Side-chain swaps in a nanobody directed at a thiamine pyrophosphate-binding domain

The starting design is a nanobody of 122 residues that rests its CDR2 and CDR3 loops on adjoining strands and helices of its target, a thiamine pyrophosphate enzyme TPP-binding domain-containing protein from Chloroflexota. All structures here are computed, and calculation rather than experiment decides whether a swap strengthens binding, weakens it or leaves it alone.

Target sequence: MDRFEATQWLVAHLTDQPVISNLGPATGDLFVAGDRPLNFYMWGALGVTSAVGLGVALATPDRKVLILDGDGSLLMGLGTLATIADQAPKNLVHIVWDNSQWAETGGQPTHTATVADLAAIARGAGVGKALRVERLEEFQEAVRRALQEDGPWCIVARIQERGRKGFPPNEPEANLLTFRRALKSS

Starting nanobody sequence: QVQLVESGGGLVQAGGSLRLSCAASGLVSILAAMGWFRQAPGKEREFVAAILPGDLTFYADSVKGRFTISRDNSKNTQYLQMNSLKPEDTAVYYCAASRIATHSDREEYDYWGQGTQVTVSS

Structure prediction before any mutation:
Amino acid sequence: MDRFEATQWLVAHLTDQPVISNLGPATGDLFVAGDRPLNFYMWGALGVTSAVGLGVALATPDRKVLILDGDGSLLMGLGTLATIADQAPKNLVHIVWDNSQWAETGGQPTHTATVADLAAIARGAGVGKALRVERLEEFQEAVRRALQEDGPWCIVARIQERGRKGFPPNEPEANLLTFRRALKSS
Amino acid sequence: QVQLVESGGGLVQAGGSLRLSCAASGLVSILAAMGWFRQAPGKEREFVAAILPGDLTFYADSVKGRFTISRDNSKNTQYLQMNSLKPEDTAVYYCAASRIATHSDREEYDYWGQGTQVTVSS
């Protein structure tokens, strides 16, 4: 599926849900699709997006929290899947964009192109609601279910590599303050 | 390899019920998802229902509330309970299985049964 089209649909179906997006194309697509006070754009270290999203979900249990993760970033932080399963946050929706390449590193192949099945890995770590989606319609149905039903969910979405259309300003301090304020306003 | 064998098809009157069974044999430990597809004469094969790990289920809109997918892991068998059957449900029903946790994309299903005919008369 096209990640930007999926992201446009996703933003159109959010209201009060915080979104934590992985560094790279996921952040670019989210920013262009709809910048919101409840979007937190990860800058810096790879492999920590899911851990930050878990922390937000635990701090705001009364609303769904979405992670827009990359396949390479999740592979670098696989241990977080076991922590997610152990903490069992009912409000966590973990979306993983799987392009079989790590676009931030110049399109190098990831392990998912040959051997790794991230949905099976998440299930093996104890995340029971883990699935892979190939088509936009499948993604939309899985997300509709995840927004209404208890998690944690891990939705591995198979995407085709595309260039980014734009990117948020490199102002992580301003983003953090806006995000914190928006979390408290509900 | 994995083999899938459907049973339970037949003729039923509109408003009736039917239960399909699909027994999986061979290397069943590699399967993550199981599902049902159907094909009416002159039409493309369409998604009906899927069951994923943790008993996570998905249904086509046309069958929601009428059909229930389930499984018995001790028998490597899945079931499709079809209630409130309509003439539009008339098709060959195919059991399918995938090595990945997929739901409605038929291209992601690796293994297929031979099909069982379901005919719903008015």

Numbering runs sequentially along each chain and follows no antibody scheme. In CDR2, Leu52 and Phe58 lie against target Leu131, Pro53 against target Arg123, and Leu56 against target Trp153. Phe58 also touches target Glu141, which forms a salt bridge with framework Lys64. In CDR3, Ala101 makes a backbone-to-backbone hydrogen bond with target Arg132, while His103, Ser104 and Asp105 gather around target Glu138. Binder Glu108 lies beside target Glu134. Each variant is made from the best design so far, called the reference, and is compared with it.

F58Y+S104T is predicted to be very harmful. The variant cannot be placed on the target with confidence, so its contacts are unknown. Tyrosine adds a hydroxyl to the ring beside target Leu131 and Glu141, and threonine adds a methyl to the serine that hydrogen-bonds to target Arg135. Either could crowd its site.

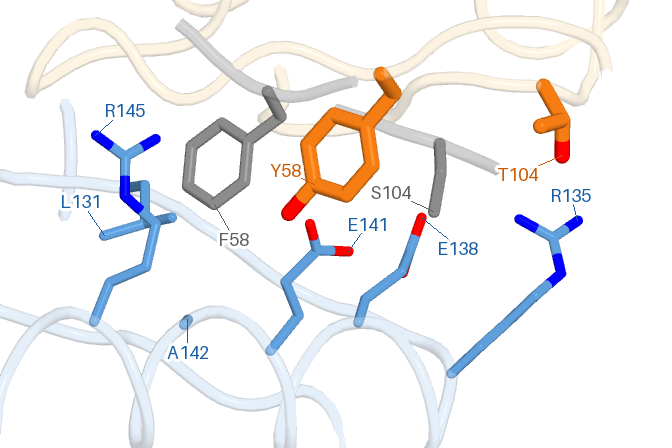
F58Y+S104T near target Leu131, Arg135, Glu138 and Glu141, with old side chains in gray, new ones in orange and target residues in blue. Only one of the repeated predictions is pictured each time, with dashes for its possible hydrogen bonds; a bond that most other predictions lack is treated as absent in the text.

T57Q+R99S is predicted to be harmless, though it brings no gain and is not kept. Binder residue 57 bonds to target Arg145 through its backbone, which glutamine does just as threonine did. Neither arginine nor serine at 99 has a steady partner. Both side chains therefore seem peripheral.

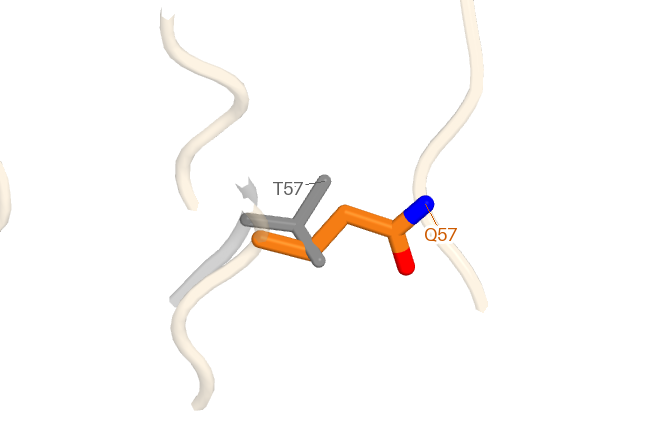
T57Q, with no target residue near enough to be drawn.

T57D+H103K+E108R is predicted to destabilize the complex severely, and no reliable arrangement emerges. Two positive side chains might seem suited to this acidic surface. However, His103 leaned on target Glu138 and hydrogen-bonded to its backbone, and a flexible lysine may be a poor substitute for that ring. The three swaps cannot be judged separately.

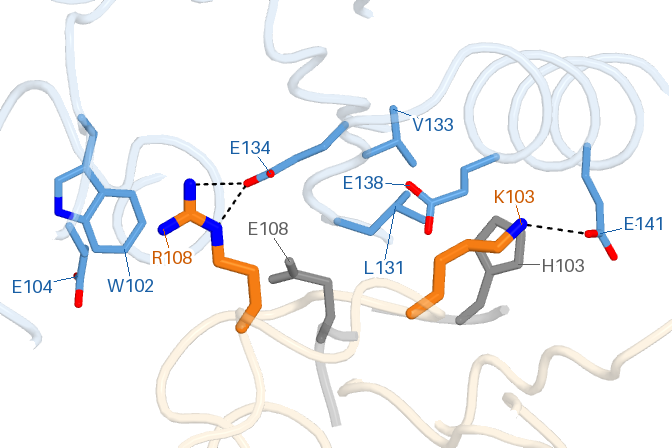
H103K+E108R among target Leu131, Glu134, Glu138 and Glu141.

With F58W+S104N+D105E, the predicted effect is highly damaging, and the binding mode becomes uncertain. Each swap enlarges a contact residue: one beside target Leu131 and two beside target Arg135 and Glu138. Glu105 also preserves the negative charge that Asp105 held near that glutamate. Crowding is a plausible cause.

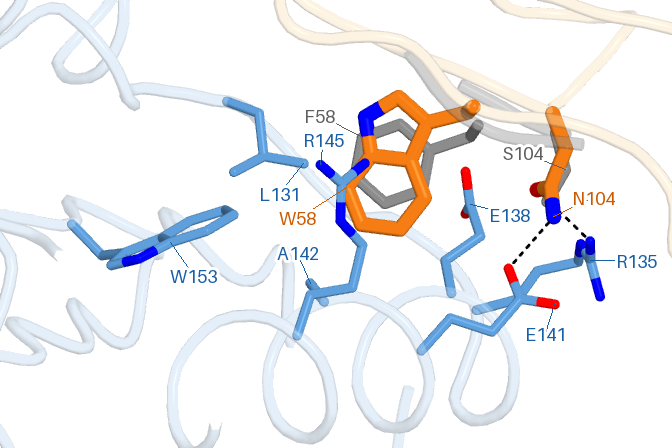
F58W+S104N with target Leu131, Arg135, Glu138, Glu141 and Trp153.

L56A+T102A is far inferior by the score and yields no dependable model of the complex. Alanine removes most of the binder side chain that covered target Trp153, whereas Thr102 only grazed target Arg132 and Glu138. The lost hydrophobic contact is the more obvious suspect, although the threonine may help shape CDR3.

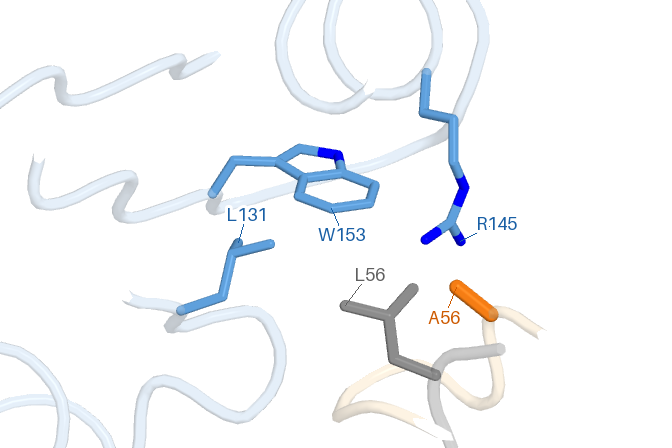
L56A beside target Leu131, Arg145 and Trp153.

The variant F58S+H103G+E108P is predicted to be strongly harmful. Its position on the target is unresolved. It strips away the binder rings that lay on target Leu131, Glu141 and Glu138, and it puts both a flexible glycine and a rigid proline into CDR3. Contact area and loop shape could both suffer.

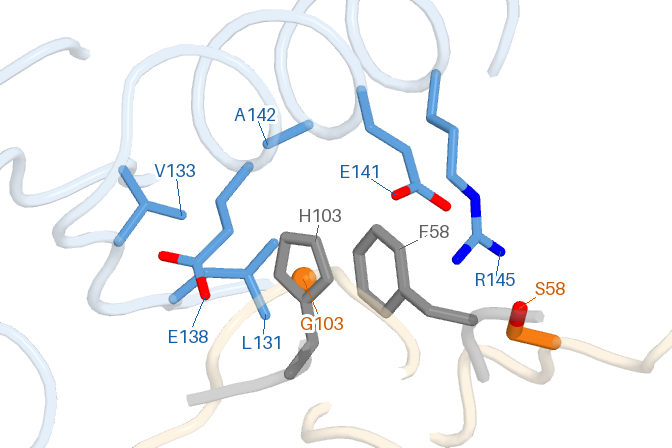
F58S+H103G near target Leu131, Val133, Glu138 and Glu141.

D105G+E108R is predicted to stabilize the complex and becomes the reference. Glycine gives up the contact of Asp105 with target Arg135, but keeps the backbone hydrogen bond to target Glu138 and removes the negative charge beside it. Arg108 replaces a like-charge pairing with a salt bridge to target Glu134, though it also approaches target Arg158. Nearby, His103 trades its bond to the Glu138 backbone for one to target Glu141, and Ser104 gains a hydrogen bond to Glu138. Relief of repulsion is a likely explanation, and E108R alone seems unlikely to account for the earlier setback that included it.

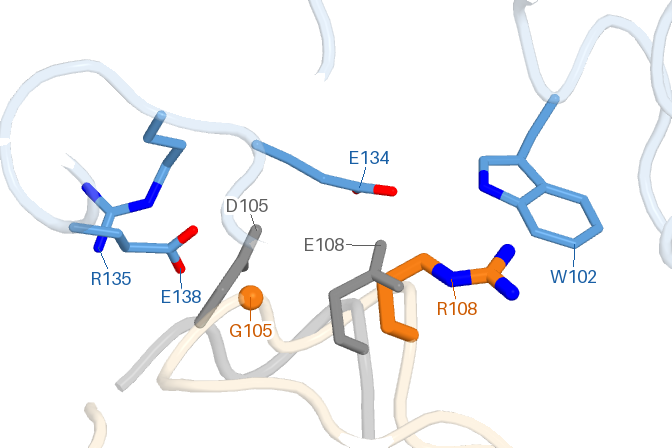
D105G+E108R facing target Glu134, Arg135 and Glu138.

A32V+S104F is predicted to be damaging. Valine in CDR1 only brushes target Arg123, as alanine did. Phe104 spreads over target Glu137, Glu138 and Glu141, but lacks the serine's hydrogen bonds to Arg135 and Glu138, and binder His103 loses its bond to Glu141. The large ring apparently does not repay these polar losses.

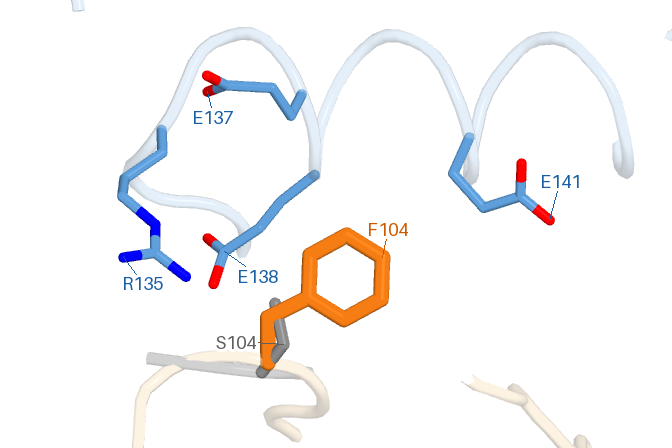
S104F next to target Arg135, Glu137, Glu138 and Glu141.

For L52F+P53T+H103K, the prediction is a large destabilization, with no well-defined complex. The swaps enlarge a binder residue touching target Leu131, remove the proline against target Arg123, and replace the histidine bonded to target Glu141. Lysine at 103 has now appeared in two poor variants, each time with other swaps that could be responsible.

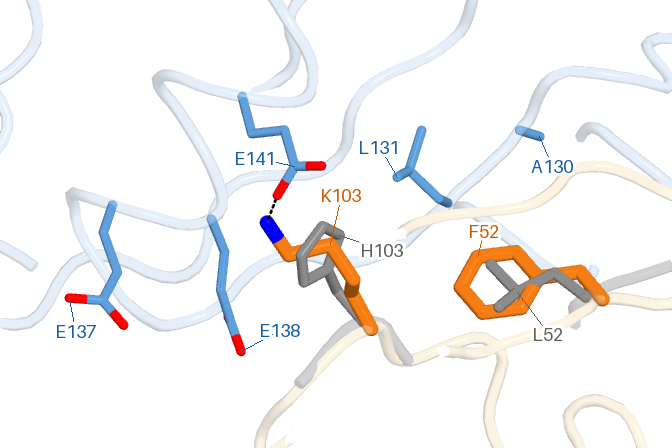
L52F+H103K near target Leu131, Glu138 and Glu141.

L56W+G105P+E107L also proves far inferior by the score, and its docking is uncertain. Tryptophan needs much more room than leucine beside target Trp153. Proline has no backbone NH, so it may be unable to bond to target Glu138 as Gly105 did. Leu107 removes a negative charge near target Glu134, but any benefit is hidden.

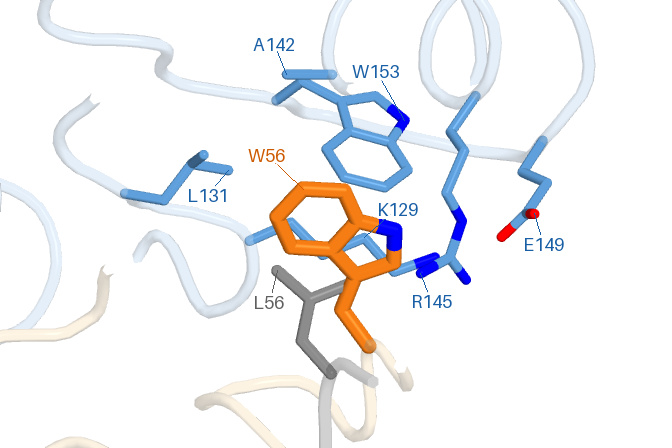
L56W among target Lys129, Leu131, Arg145 and Trp153.

F58W+I100P is predicted to be severely damaging, and again the nanobody finds no trustworthy placement. Ile100 lay against target Trp102 and Arg132. Proline there could distort the backbone just before Ala101, which bonds to the target strand, while the larger ring at 58 may disturb the fit against target Leu131.

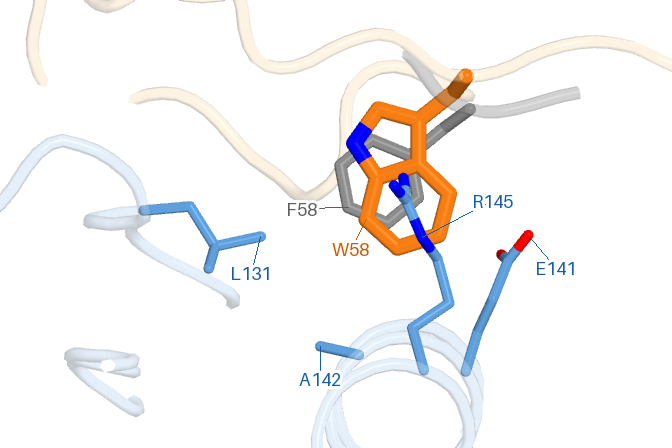
F58W with target Leu131, Glu141, Ala142 and Arg145.

H103F+R108E is predicted to be highly advantageous and is adopted as the reference. Phenylalanine forgoes the histidine's hydrogen bond to target Glu141, but lies across Leu131, Glu138 and Glu141 together, and binder Ser104 settles against Glu138. A nonpolar ring plausibly suits this patch, where a leucine adjoins the carbon stems of two glutamates. Returning to Glu108 sacrifices the salt bridge and restores the like charge beside target Glu134, while ending the one near target Arg158. The ring is the likelier source of the gain, although it is not tested alone.

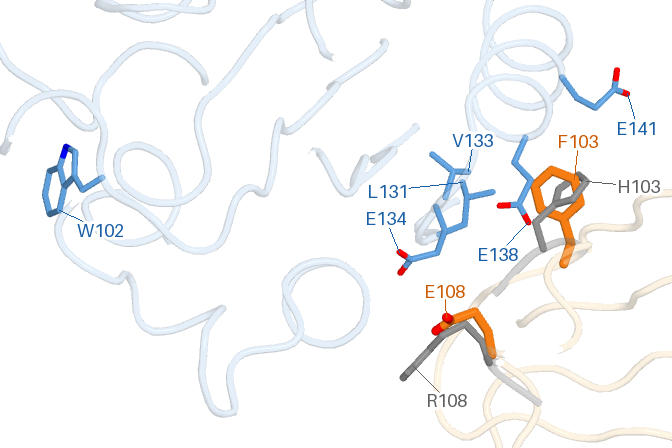
H103F+R108E beside target Leu131, Glu134, Glu138 and Glu141.

The pair S104Y+G105S is predicted to destabilize the complex. Tyr104 contacts target Glu137 and Glu138 and retains a backbone bond to the latter, but the serine's side-chain bonds to target Arg135 and Glu138 disappear. Ser105 adds its own hydrogen bond to Glu138, seemingly too little to compensate. Both aromatic residues tried at 104 thus accompany a decline.

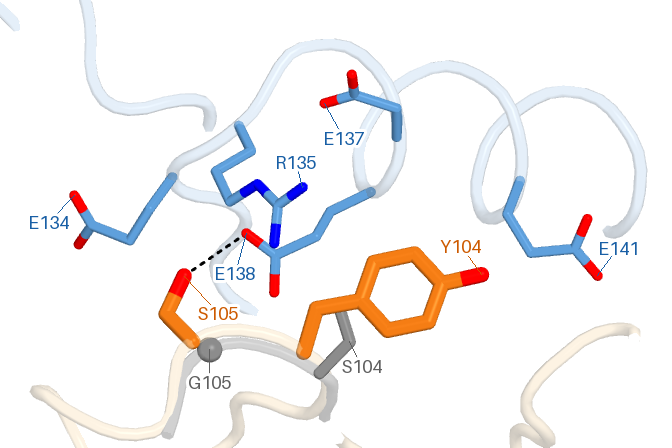
S104Y+G105S near target Arg135, Glu137 and Glu138.

L56Q+F58W is predicted to be harmful. Trp58 keeps the old contacts with target Leu131 and Glu141 and extends to Ala142, Arg145 and Trp153. However, polar Gln56 only skims Trp153 and the target stretch from Gly128 to Leu131, and binder Leu52 loses its contact with Leu131. A broader footprint for one residue appears to come at its neighbors' expense.

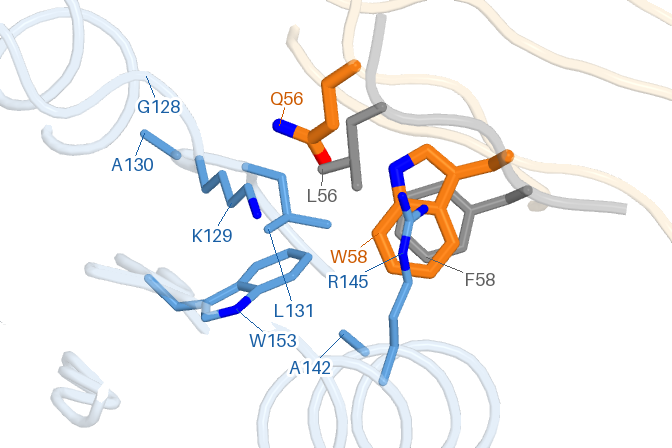
L56Q+F58W around target Lys129, Leu131, Arg145 and Trp153.

S104L+E107D+E108R is predicted to be helpful, and all three swaps pass into the reference. Leu104 lies against target Glu137 and Glu138 and keeps the backbone bond to Glu138. The serine's side-chain bonds are lost, but target Arg135 finds a new partner in Asp107, a salt bridge that Glu107 did not make. Arg108 restores the bridge to target Glu134, despite nearby target Arg132 and Arg158. Elsewhere, Ile100 rests on Arg132, Thr102 bonds to that residue's backbone, and a backbone bond to Glu138 is gained at Phe103 and lost at Gly105. The new salt bridges may explain why losing the serine is affordable here, so leucine itself cannot be credited.

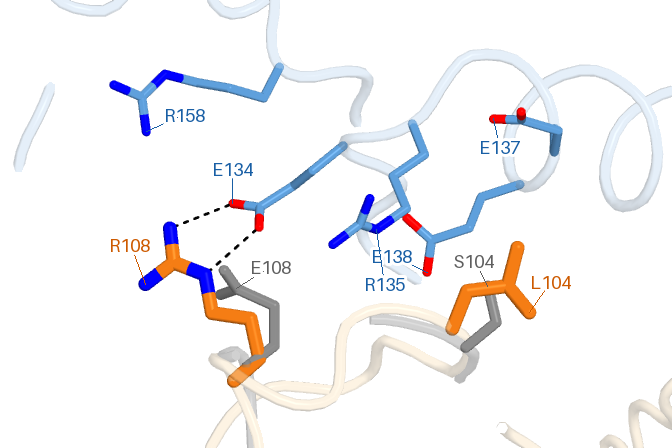
S104L+E108R with target Glu134, Arg135, Glu137, Glu138 and Arg158.

L56F+F58W is predicted to be very damaging. Phe56 reaches target Lys129 and Leu131 as well as Trp153, and Trp58 again makes its wider contacts. Yet binder Leu52 once more parts from Leu131, and Phe103 loses its backbone bond to target Glu138. The extra bulk may shift the nanobody out of position, though the contacts do not fully explain so large a drop.

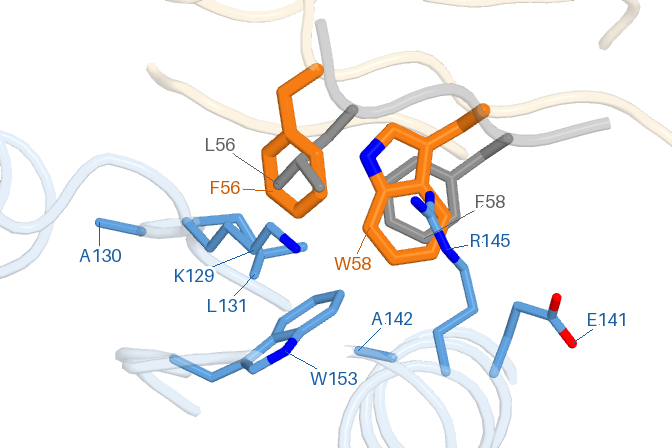
L56F+F58W against target Lys129, Leu131, Arg145 and Trp153.

L52Y+F103L is far inferior by the score, and no convincing complex is obtained. Both original residues touch target Leu131. Tyrosine may be too large at 52, while leucine may be too small to span Leu131, Glu138 and Glu141 as Phe103 does. Either could be at fault.

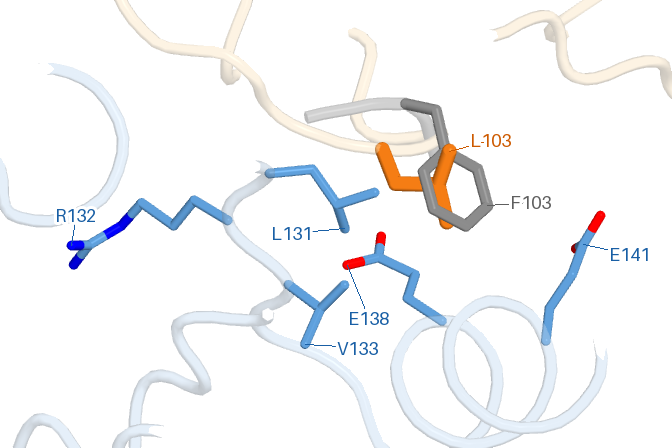
F103L near target Leu131, Val133, Glu138 and Glu141.

The best design overall carries H103F+S104L+D105G+E107D+E108R, all in CDR3. It is far superior to the start by the score, and its interface is modelled with confidence.

Final nanobody sequence: QVQLVESGGGLVQAGGSLRLSCAASGLVSILAAMGWFRQAPGKEREFVAAILPGDLTFYADSVKGRFTISRDNSKNTQYLQMNSLKPEDTAVYYCAASRIATFLGRDRYDYWGQGTQVTVSS

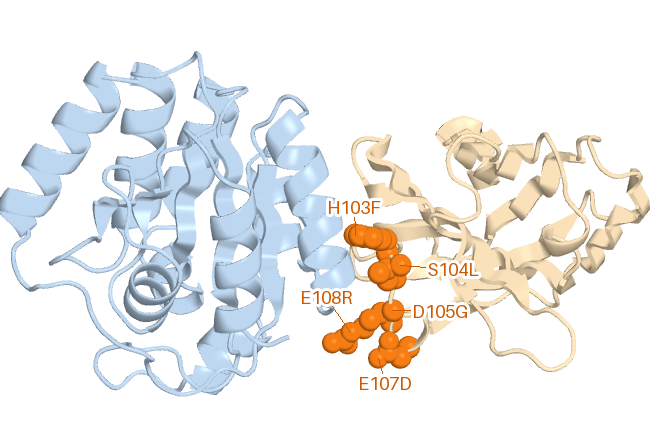
The final complex, with the target in pale blue, the nanobody in pale orange and the side chains that differ from the start as orange spheres.

The predictions favor a binder that surrounds target Leu131 and Trp153 with nonpolar side chains of the right size: leucine at 52 and 56, and phenylalanine at 58 and 103. Every variant that alters 52, 56 or 58 fares worse, although none of these swaps is made alone. Around this core, the favored design keeps Pro53 against target Arg123, Lys64 paired with target Glu141, and the bonds from Ala101 and Thr102 to the backbone of target Arg132. The side chains at 57 and 99 appear to allow some freedom.

On the charged part of the site, the predictions favor backbone hydrogen bonds to target Glu138, with an uncharged glycine at 105 in place of an acid. Leucine at 104 is accommodated when Asp107 pairs with target Arg135. Arginine at 108 complements target Glu134, but that bridge seems dispensable, since one large gain comes without it. On the same computed evidence, it is best to avoid tryptophan at 58, aromatic rings at 52, 56 or 104, lysine or loss of the ring at 103, and prolines in the contacting stretch of CDR3.